Scientist: The starting design is a nanobody against the probable chemoreceptor glutamine deamidase CheD from Aquitalea.

The target is: MPNIADKEIFLHPGEWAFEAGHVRISTLLGSCVAIVLWHPQLQLGGMCHYLLARRNGPSDTLSGRYGEEAMLLLLRAVLGCGRPLHEFQCHLLGGASVLAHPDGDHQHDVAGHNIEQARQMARQLGLQVQSESLGGCCPRLVVLDVQTGEVQVRLSQESELPALTTKRKKA

The nanobody is: EVQLVESGGGLVQAGESLRLSCAASGSTGVILRMGWYRQPPGKQREGVAAIMIGGATQYAESVKGRFAISKANAKNTVYLQMNSLRPEDTAVYYCKVSTQVGNYWGQGTQVTVSS

Structure prediction before any mutation:
């Protein structure tokens, strides 16, 4: 058997991946939410990173930027492996918010809608939610080790976030 | 191969109701999403309603409160109950089914609402 080299995938908003083997999938979450589905016996799984809970009305294509559609895209891969959904472990992560501006900024509504969408989908699909790291005011760096199923979550500190200045922070 | 057959269209007066149905047949596999789209005369096709594998529904703003989507999983059939029809609902209505392997469209059924 050929030795598969380590593979690292960083998900930008709207992206998703489903993998097996020596792969790490990571993402950075502000108000966005990531959903992880991982199969402990097959040691495979994936993650999606969505920005908004849903869009107005149905579209004839699926976009991973919307929670409902991101879940459908991830489920396509999950169900394609031939195992029932209840065998997968689920993790829900993200949805950080900041204080609303006095002029009616809806930033809090976005994070809250994303969190509720993730929880609603997990309930509706009967997912085995192993852990949640949702809400709060701090962005998260999330890493799924696909081989082991370990999900590492670091609540970001100033040194791990892009600065408002030109100085870059450690990822 | 997946085939979709729509039915239930027709000519009705404003304020009346119609129920559309769409039966999926063939090698469907797992159906992830079923929905209805419409193409009004001289306009682009637009989404009307969709229902997801988990049961969640989605509606275009123009039909919320008047239209209801539902499904019968045992029959691989999706329904669109259209109440309080208006002349602007006049269109060819298309069924769409998304499975784990592809997207499939029905042939369309005409709905005409007279004032």
């Amino acid at each position: 058997m050929p030795n598969i080299a380590d593979k690292e995938i960083f998900l930008h908003p709207g992206e998703w991946a489903f993998e097996a083997g020596h792969v790490r999938i990571s993402t950075l979450l502000g108000s966005c939410v990531a959903i992880v589905l991982w199969h402990p016996q097959l040691q495979l799984g994936g993650m999606c990173h969505y920005l908004l809970a849903r869009r107005n009305g149905p579209s004839d294509t699926l976009s991973g930027r919307y929670g409902e559609e991101a879940m459908l895209l991830l489920l396509r891969a999950v169900l394609g492996c031939g195992r029932p959904l209840h065998e997968f472990q689920c993790h829900l992560l993200g949805g950080a918010s900041v204080l609303a501006h006095p002029d009616g900024d809806h930033q809090h509504d976005v994070a809250g809608h994303n969190i509720e969408q993730a929880r609603q989908m997990a309930r509706q699909l009967g997912l085995q939610v192993q852990s949640e790291s949702l809400g709060g005011c701090c962005p998260r760096l999330v890493v799924l080790d696909v081989q082991t199923g370990e999900v590492q979550v670091r609540l970001s500190q100033e040194s791990e976030l892009p600065a408002l200045t030109t100085k870059r922070k450690k990822a | 191969e997946v085939q979709l057959v729509e039915s239930g269209g027709g000519l009705v007066q404003a304020g009346e109701s119609l129920r559309l149905s769409c039966a999926a047949s063939g090698s469907t596999g797992v159906i992830l999403r079923m929905g209805w789209y419409r193409q009004p005369p001289g306009k682009q096709r637009e989404g009307v309603a969709a229902i997801m594998i988990g049961g969640a529904t989605q509606y275009a703003e123009s039909v919320k409160g008047r239209f209801a989507i539902s499904k019968a999983n045992a029959k691989n059939t999706v329904y669109l109950q259209m109440n309080s029809l208006r002349p602007e609902d006049t269109a060819v209505y298309y069924c769409k089914v998304s499975t784990q392997v592809g997207n499939y469209w029905g042939q369309g059924t005409q709905v005409t609402v007279s004032s």

How does it sit?

Colleague: Every structure and outcome here is computed, and none is confirmed by measurement. Numbering runs sequentially along each chain, without an antibody scheme. The nanobody's Arg33, Tyr37, Gln58 and Lys96 hydrogen-bond to the backbone of a target loop, between Arg55 and Asp60. Its CDR1 also leans on a target helix, with Val30, Leu32 and Arg33 against that helix's Leu79, Arg76 and Leu72, respectively.

Scientist: What happens to binding if we go with p.Arg33His and p.Tyr59Glu in the nanobody?

Colleague: Predicted binding gets much weaker. Binder Arg33 hydrogen-bonds to the target's Ser59 backbone and rests on Leu72, while binder Tyr59 only grazes the loop. The mutant has no reliable placement, and neither edit can be blamed alone.

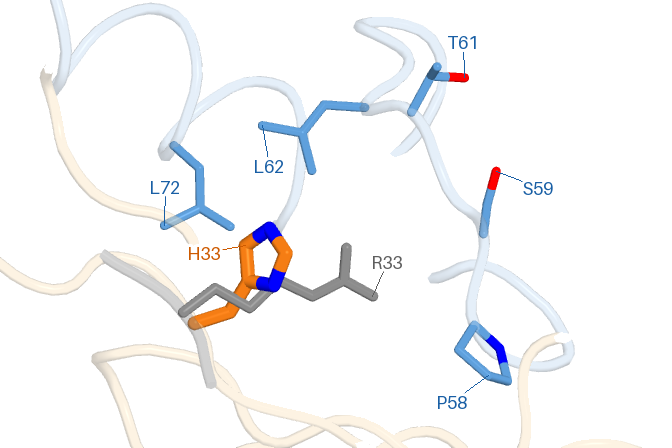
The p.Arg33His edit, with the old side chain gray, the new one orange, and target residues including Ser59 and Leu72 blue. Each close-up shows one of several predicted models, with close polar atoms joined by dashes; the discussion ignores those that don't recur across predictions.

Scientist: Predict the consequence of p.Met52Tyr for target engagement.

Colleague: Little change is expected. Methionine lies against target Leu72, and the larger tyrosine reaches Glu68 too, without evident benefit. The starting design remains the incumbent, our best so far.

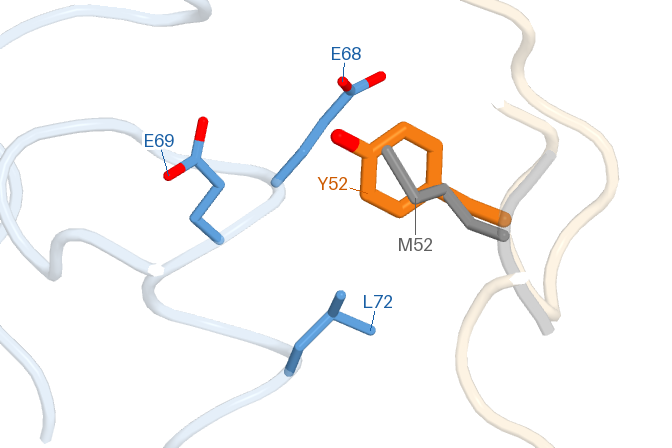
The p.Met52Tyr edit beside target Glu68, Glu69 and Leu72.

Scientist: Does p.Gly54Arg improve binding to the target?

Colleague: No, it makes predicted binding far worse. The CDR2 glycine just brushes target Gln124 and Leu125, and with arginine no convincing complex emerges. A long, charged side chain may be hard to accommodate there.

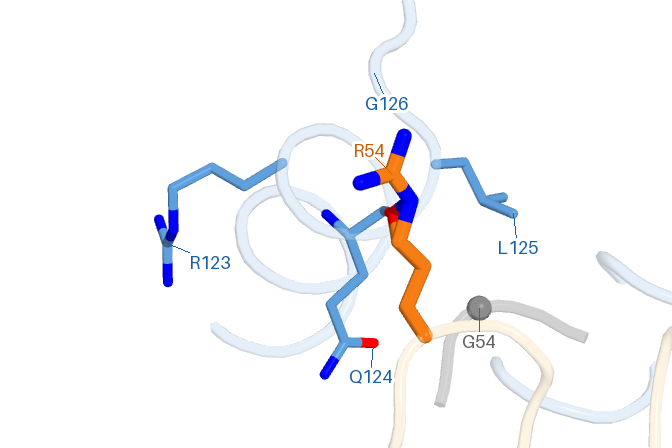
The p.Gly54Arg edit near target Arg123, Gln124 and Leu125.

Scientist: Would the p.Arg33Asn mutant be expected to bind less well than the incumbent?

Colleague: Yes, weaker binding is predicted, and its placement is uncertain. Asparagine is probably too short to span the target's Ser59 backbone and Leu72 as arginine does.

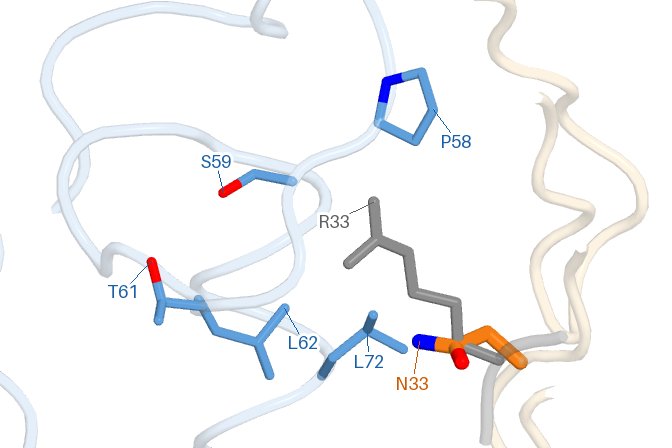
The p.Arg33Asn edit with target Ser59, Thr61 and Leu72.

Scientist: Does p.Leu32Glu with p.Arg33Val favour binding or disfavour it?

Colleague: The pair is predicted to disfavour it heavily. Binder Leu32 normally rests on target Arg76, but the mutant yields no dependable complex, despite glutamate's complementary charge. Valine also cannot supply the side-chain hydrogen bond of binder Arg33, so either edit could be responsible.

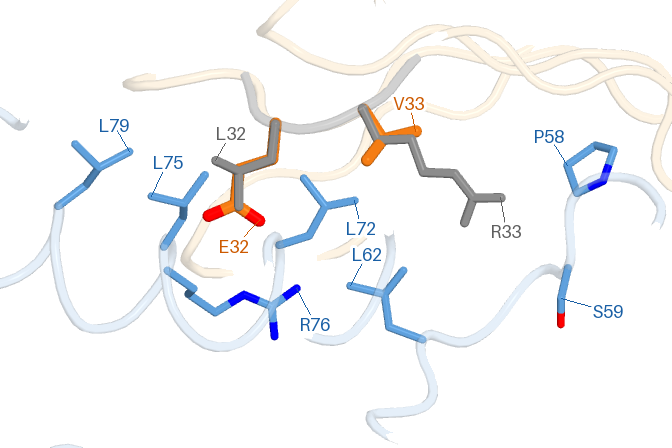
The p.Leu32Glu and p.Arg33Val edits, overlaid on the incumbent's pose near target Ser59, Leu72 and Arg76.

Scientist: Does the p.Gln58Glu mutant hold on to the target more tightly?

Colleague: Seemingly not; its modelled grip loosens greatly, leaving its position unresolved. Glutamine hydrogen-bonds to the backbone of target Arg55 and Gly57. Glutamate has nearly the same shape but is charged and cannot donate hydrogen bonds, which suggests the amide matters.

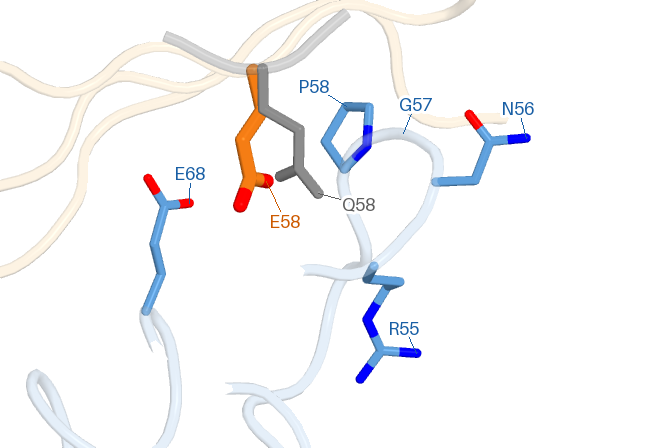
The p.Gln58Glu edit with target Arg55, Gly57 and Glu68.

Scientist: What happens if we go with p.Met52Ile and p.Gly54Pro?

Colleague: Computed binding gets much weaker. The original residues sit by target Leu72 and the Gln124 region, respectively, and the mutant cannot be placed with confidence. Branching or proline's rigidity might distort CDR2, but their effects are not separated.

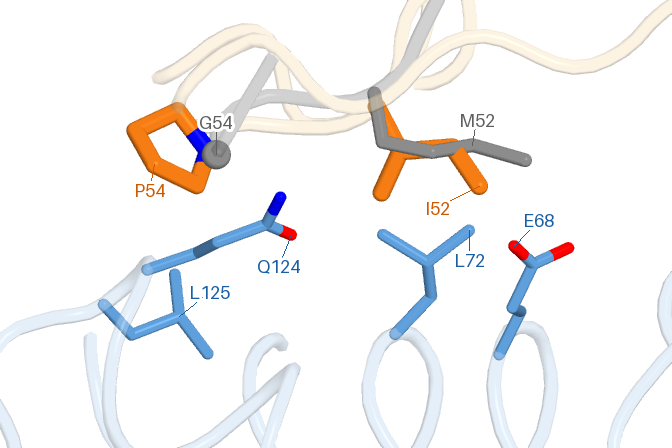
The p.Met52Ile and p.Gly54Pro edits near target Glu68, Leu72, Gln124 and Leu125.

Scientist: Predict the consequence of p.Asn103Asp for target engagement.

Colleague: Much stronger engagement is expected. The CDR3 asparagine only skims target Arg76, whereas aspartate forms a salt bridge with it. Adding negative charge at almost constant size apparently suits this helix. This mutant becomes the incumbent.

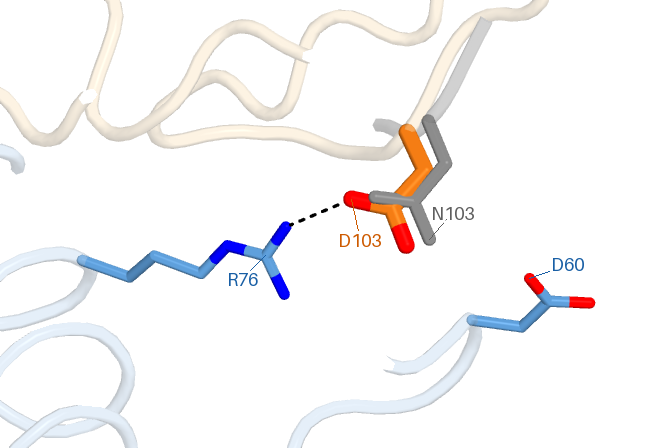
The p.Asn103Asp edit with target Asp60 and Arg76.

Scientist: Does p.Gln100Asp improve binding?

Colleague: No, it makes predicted binding worse. Glutamine lightly touches target Arg76, Leu79 and Gly80. The shorter aspartate loses the touch on Gly80 and forms no salt bridge, so merely putting an acid near Arg76 seems insufficient.

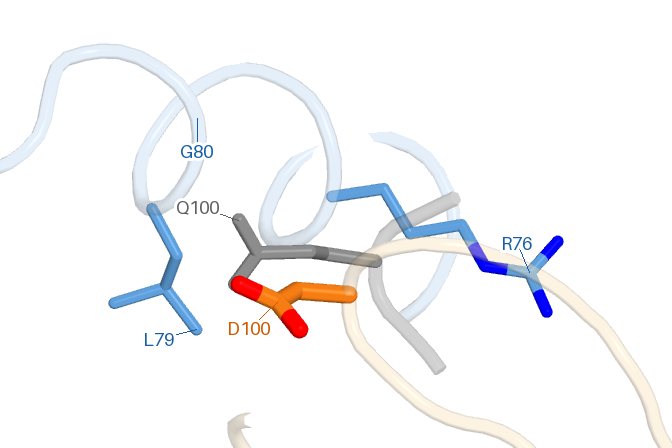
The p.Gln100Asp edit beside target Arg76, Leu79 and Gly80.

Scientist: Would a mutant with both p.Gln58Glu and p.Gln100Asp be expected to bind less well than the incumbent?

Colleague: Yes, far weaker binding is predicted. In this incumbent, binder Gln58 rests on target Pro58 and hydrogen-bonds to Glu68. Glutamate puts negative charge near target Glu68 and Glu69, where repulsion is plausible. Binder Asp100 now lies against target Leu79, but each edit is also unfavourable alone.

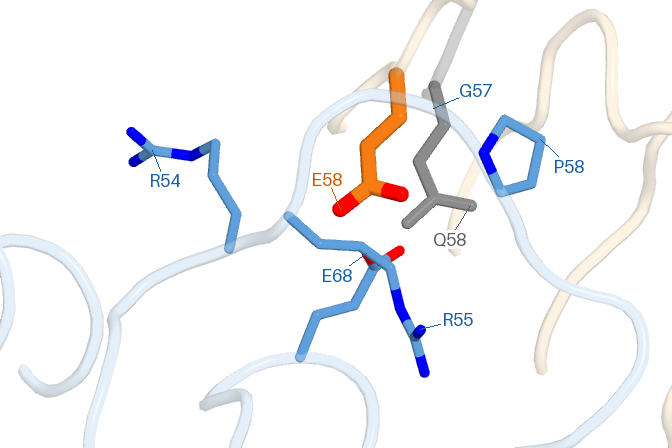
The p.Gln58Glu edit near target Arg54, Pro58 and Glu68.

Scientist: With binder Asp103 in place, does p.Met52Tyr favour binding or disfavour it?

Colleague: It favours it, by prediction. Here methionine contacts only target Glu68, while tyrosine's broad ring covers both Glu68 and Leu72. Binder Gln58 also regains its hydrogen bonds to the target's Arg55 and Gly57 backbone. An edit's value can evidently depend on its background, and this one joins the incumbent.

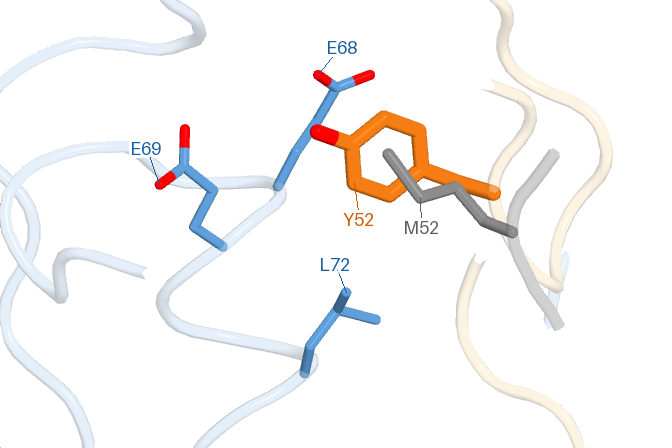
The p.Met52Tyr edit with target Glu68, Glu69 and Leu72.

Scientist: Does the p.Val101Ile mutant hold on more tightly?

Colleague: Seemingly not; its computed grip stays similar. Neither side chain at this CDR3 position keeps contact with the target, and valine stays.

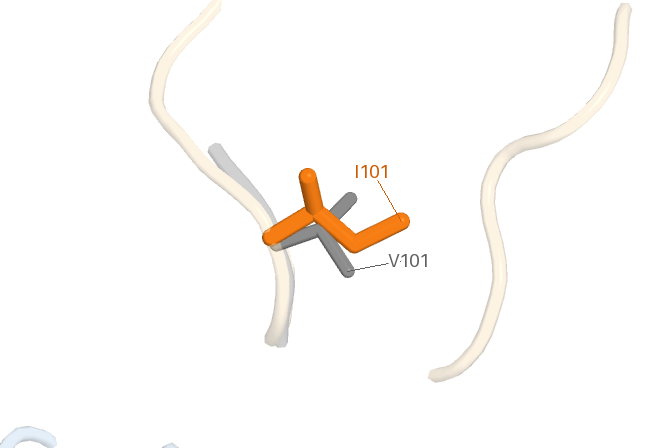
The p.Val101Ile edit, with no target residue close enough to draw.

Scientist: What happens to binding with p.Gly54Thr?

Colleague: Nothing really; the prediction is roughly unchanged. Where glycine hardly meets the target, threonine hydrogen-bonds to its Glu68 and nestles against Met121 and Leu125. Binder Lys96 also gains a salt bridge to target Asp60. The contacts do not explain the lack of gain, and the edit is not kept.

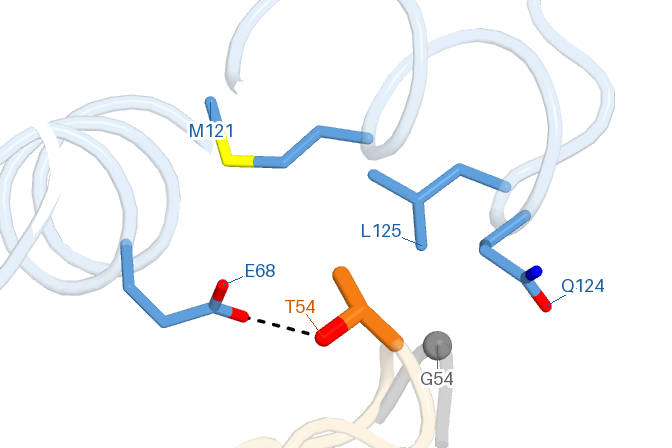
The p.Gly54Thr edit among target Glu68, Met121, Gln124 and Leu125.

Scientist: Predict the consequence of p.Leu32Lys with p.Gly102Asn.

Colleague: Much weaker engagement is expected, with no trustworthy bound arrangement. The incumbent's Leu32 lies across target Leu72, Leu75 and Arg76, and its Gly102 brushes that arginine. Lysine would bring positive charge to a greasy patch beside another positive charge, though the glycine edit could contribute too.

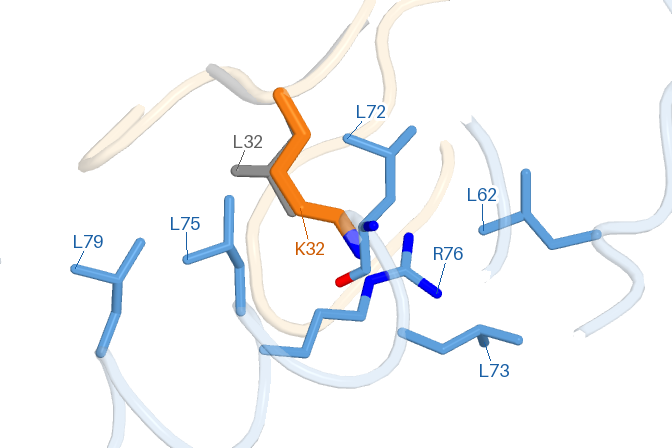
The p.Leu32Lys edit, overlaid on the incumbent's pose near target Leu72, Leu75 and Arg76.

Scientist: Does p.Asp103Leu improve binding?

Colleague: No, it makes modelled binding far worse. Leucine cannot form the salt bridge to target Arg76, and the mutant finds no clear seat. With asparagine also inferior here, the negative charge looks important.

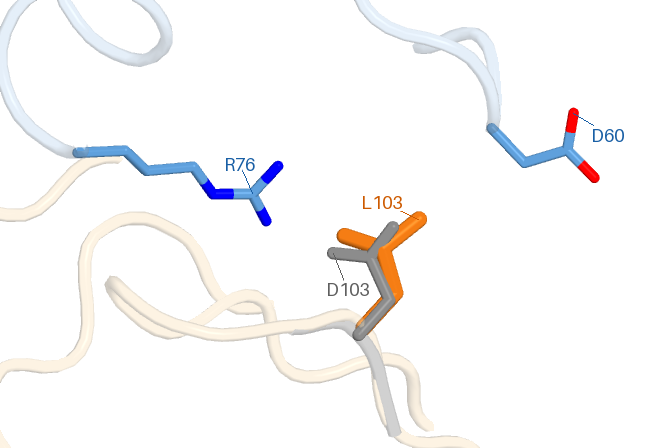
The p.Asp103Leu edit, overlaid on the incumbent's pose with target Asp60 and Arg76.

Scientist: Is the p.Gln58Ser mutant predicted to bind less well than the incumbent?

Colleague: Yes, much weaker binding is expected. Serine loses the hydrogen bonds to the target's Arg55 and Gly57 backbone and merely grazes Gly57 and Pro58. The position seems to need glutamine's reach as well as its neutral amide.

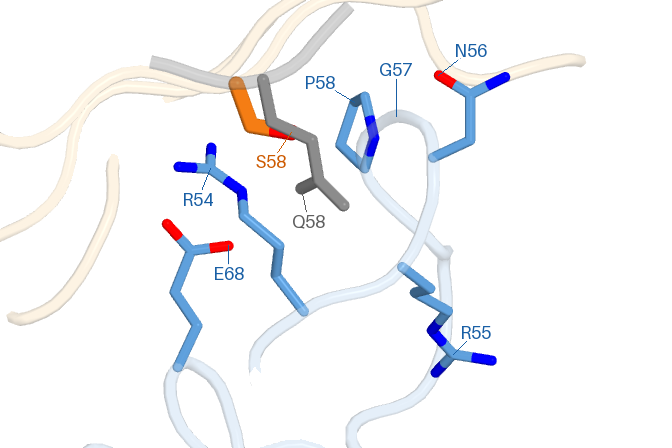
The p.Gln58Ser edit beside target Arg55, Gly57 and Pro58.

Scientist: Does p.Gly55Tyr with p.Lys96His favour binding or disfavour it?

Colleague: Neither, the prediction suggests. Binder Gly55 only skims target Gln124, binder Lys96 hydrogen-bonds to the target's Asp60 backbone, and neither replacement makes a lasting contact. Binder Tyr37 picks up a hydrogen bond to that same backbone, perhaps compensating. The incumbent stands.

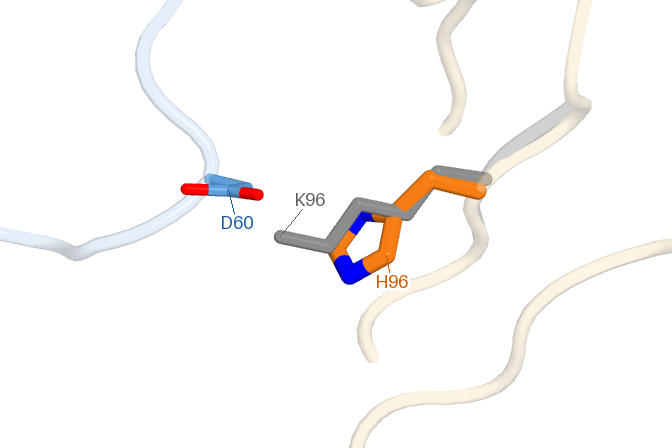
The p.Lys96His edit near target Asp60.

Scientist: Does the mutant with p.Gly55Asn and p.Ser98Phe hold on more tightly?

Colleague: Seemingly yes; its predicted grip tightens. Binder Ser98 scarcely reaches target Arg76, whereas phenylalanine settles against the target loop at Asp60, Thr61 and Leu62. Binder Asn55 has no persistent contact, but neither edit is tried alone, so the gain belongs to the pair. Elsewhere, binder Arg33 adds a hydrogen bond to the target's Thr61 backbone, and binder Gln58 meets target Arg54. Binder Leu32 and Ala50 let go of target Leu75 and Pro58, respectively. Both edits are kept.

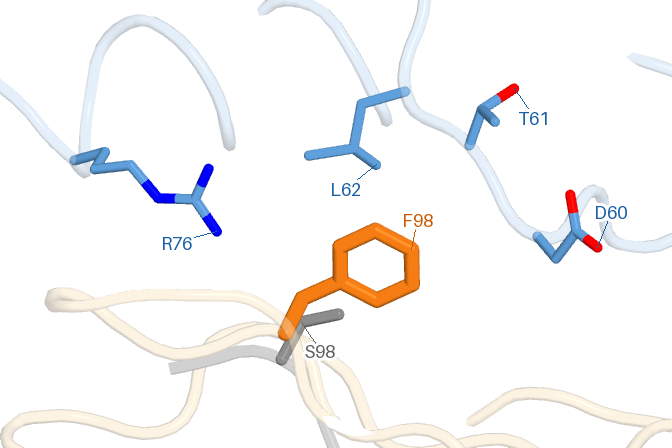
The p.Ser98Phe edit with target Asp60, Thr61, Leu62 and Arg76.

Scientist: Which design is best overall?

Colleague: The one carrying p.Met52Tyr, p.Gly55Asn, p.Ser98Phe and p.Asn103Asp, which is predicted to bind far better than the start.

Its sequence is: EVQLVESGGGLVQAGESLRLSCAASGSTGVILRMGWYRQPPGKQREGVAAIYIGNATQYAESVKGRFAISKANAKNTVYLQMNSLRPEDTAVYYCKVFTQVGDYWGQGTQVTVSS

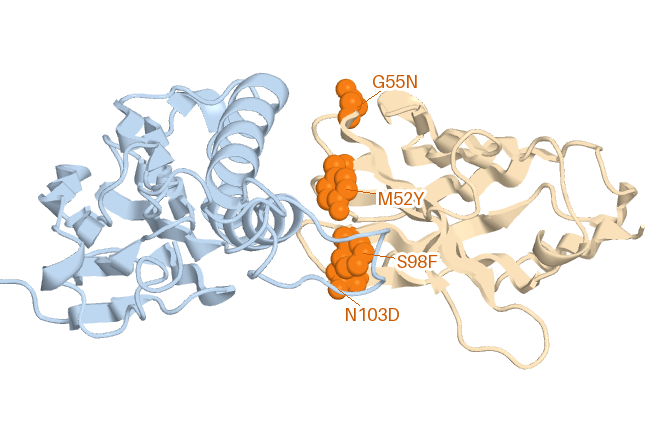
The whole final complex, with the target pale blue, the binder pale orange, and side chains that differ from the start as orange spheres.

Scientist: What does this target want from a binder?

Colleague: The predictions favour holding its helix and loop together. On the helix, they favour binder Asp103 paired with target Arg76 and, once that is present, binder Tyr52 across target Glu68 and Leu72. Nonpolar Val30 and Leu32 of the binder also line that surface. On the loop, they favour the long hydrogen-bond donors Arg33 and Gln58 of the binder, which reach the target backbone. Aromatic binder Phe98 fits there too, though its support comes only alongside Asn55. The framework contributes contacts as well, with Tyr37, Arg45 and Trp105 surrounding target Asp60.

In the binder, the predictions argue against shortening Arg33 or Gln58, placing an acid at 58 or 100, removing the charge at 103, or putting arginine at 54. Charged residues at 32 and proline at 54 are suspect, but appear only in paired edits. Extra contacts alone, as with threonine at 54, need not improve predicted binding.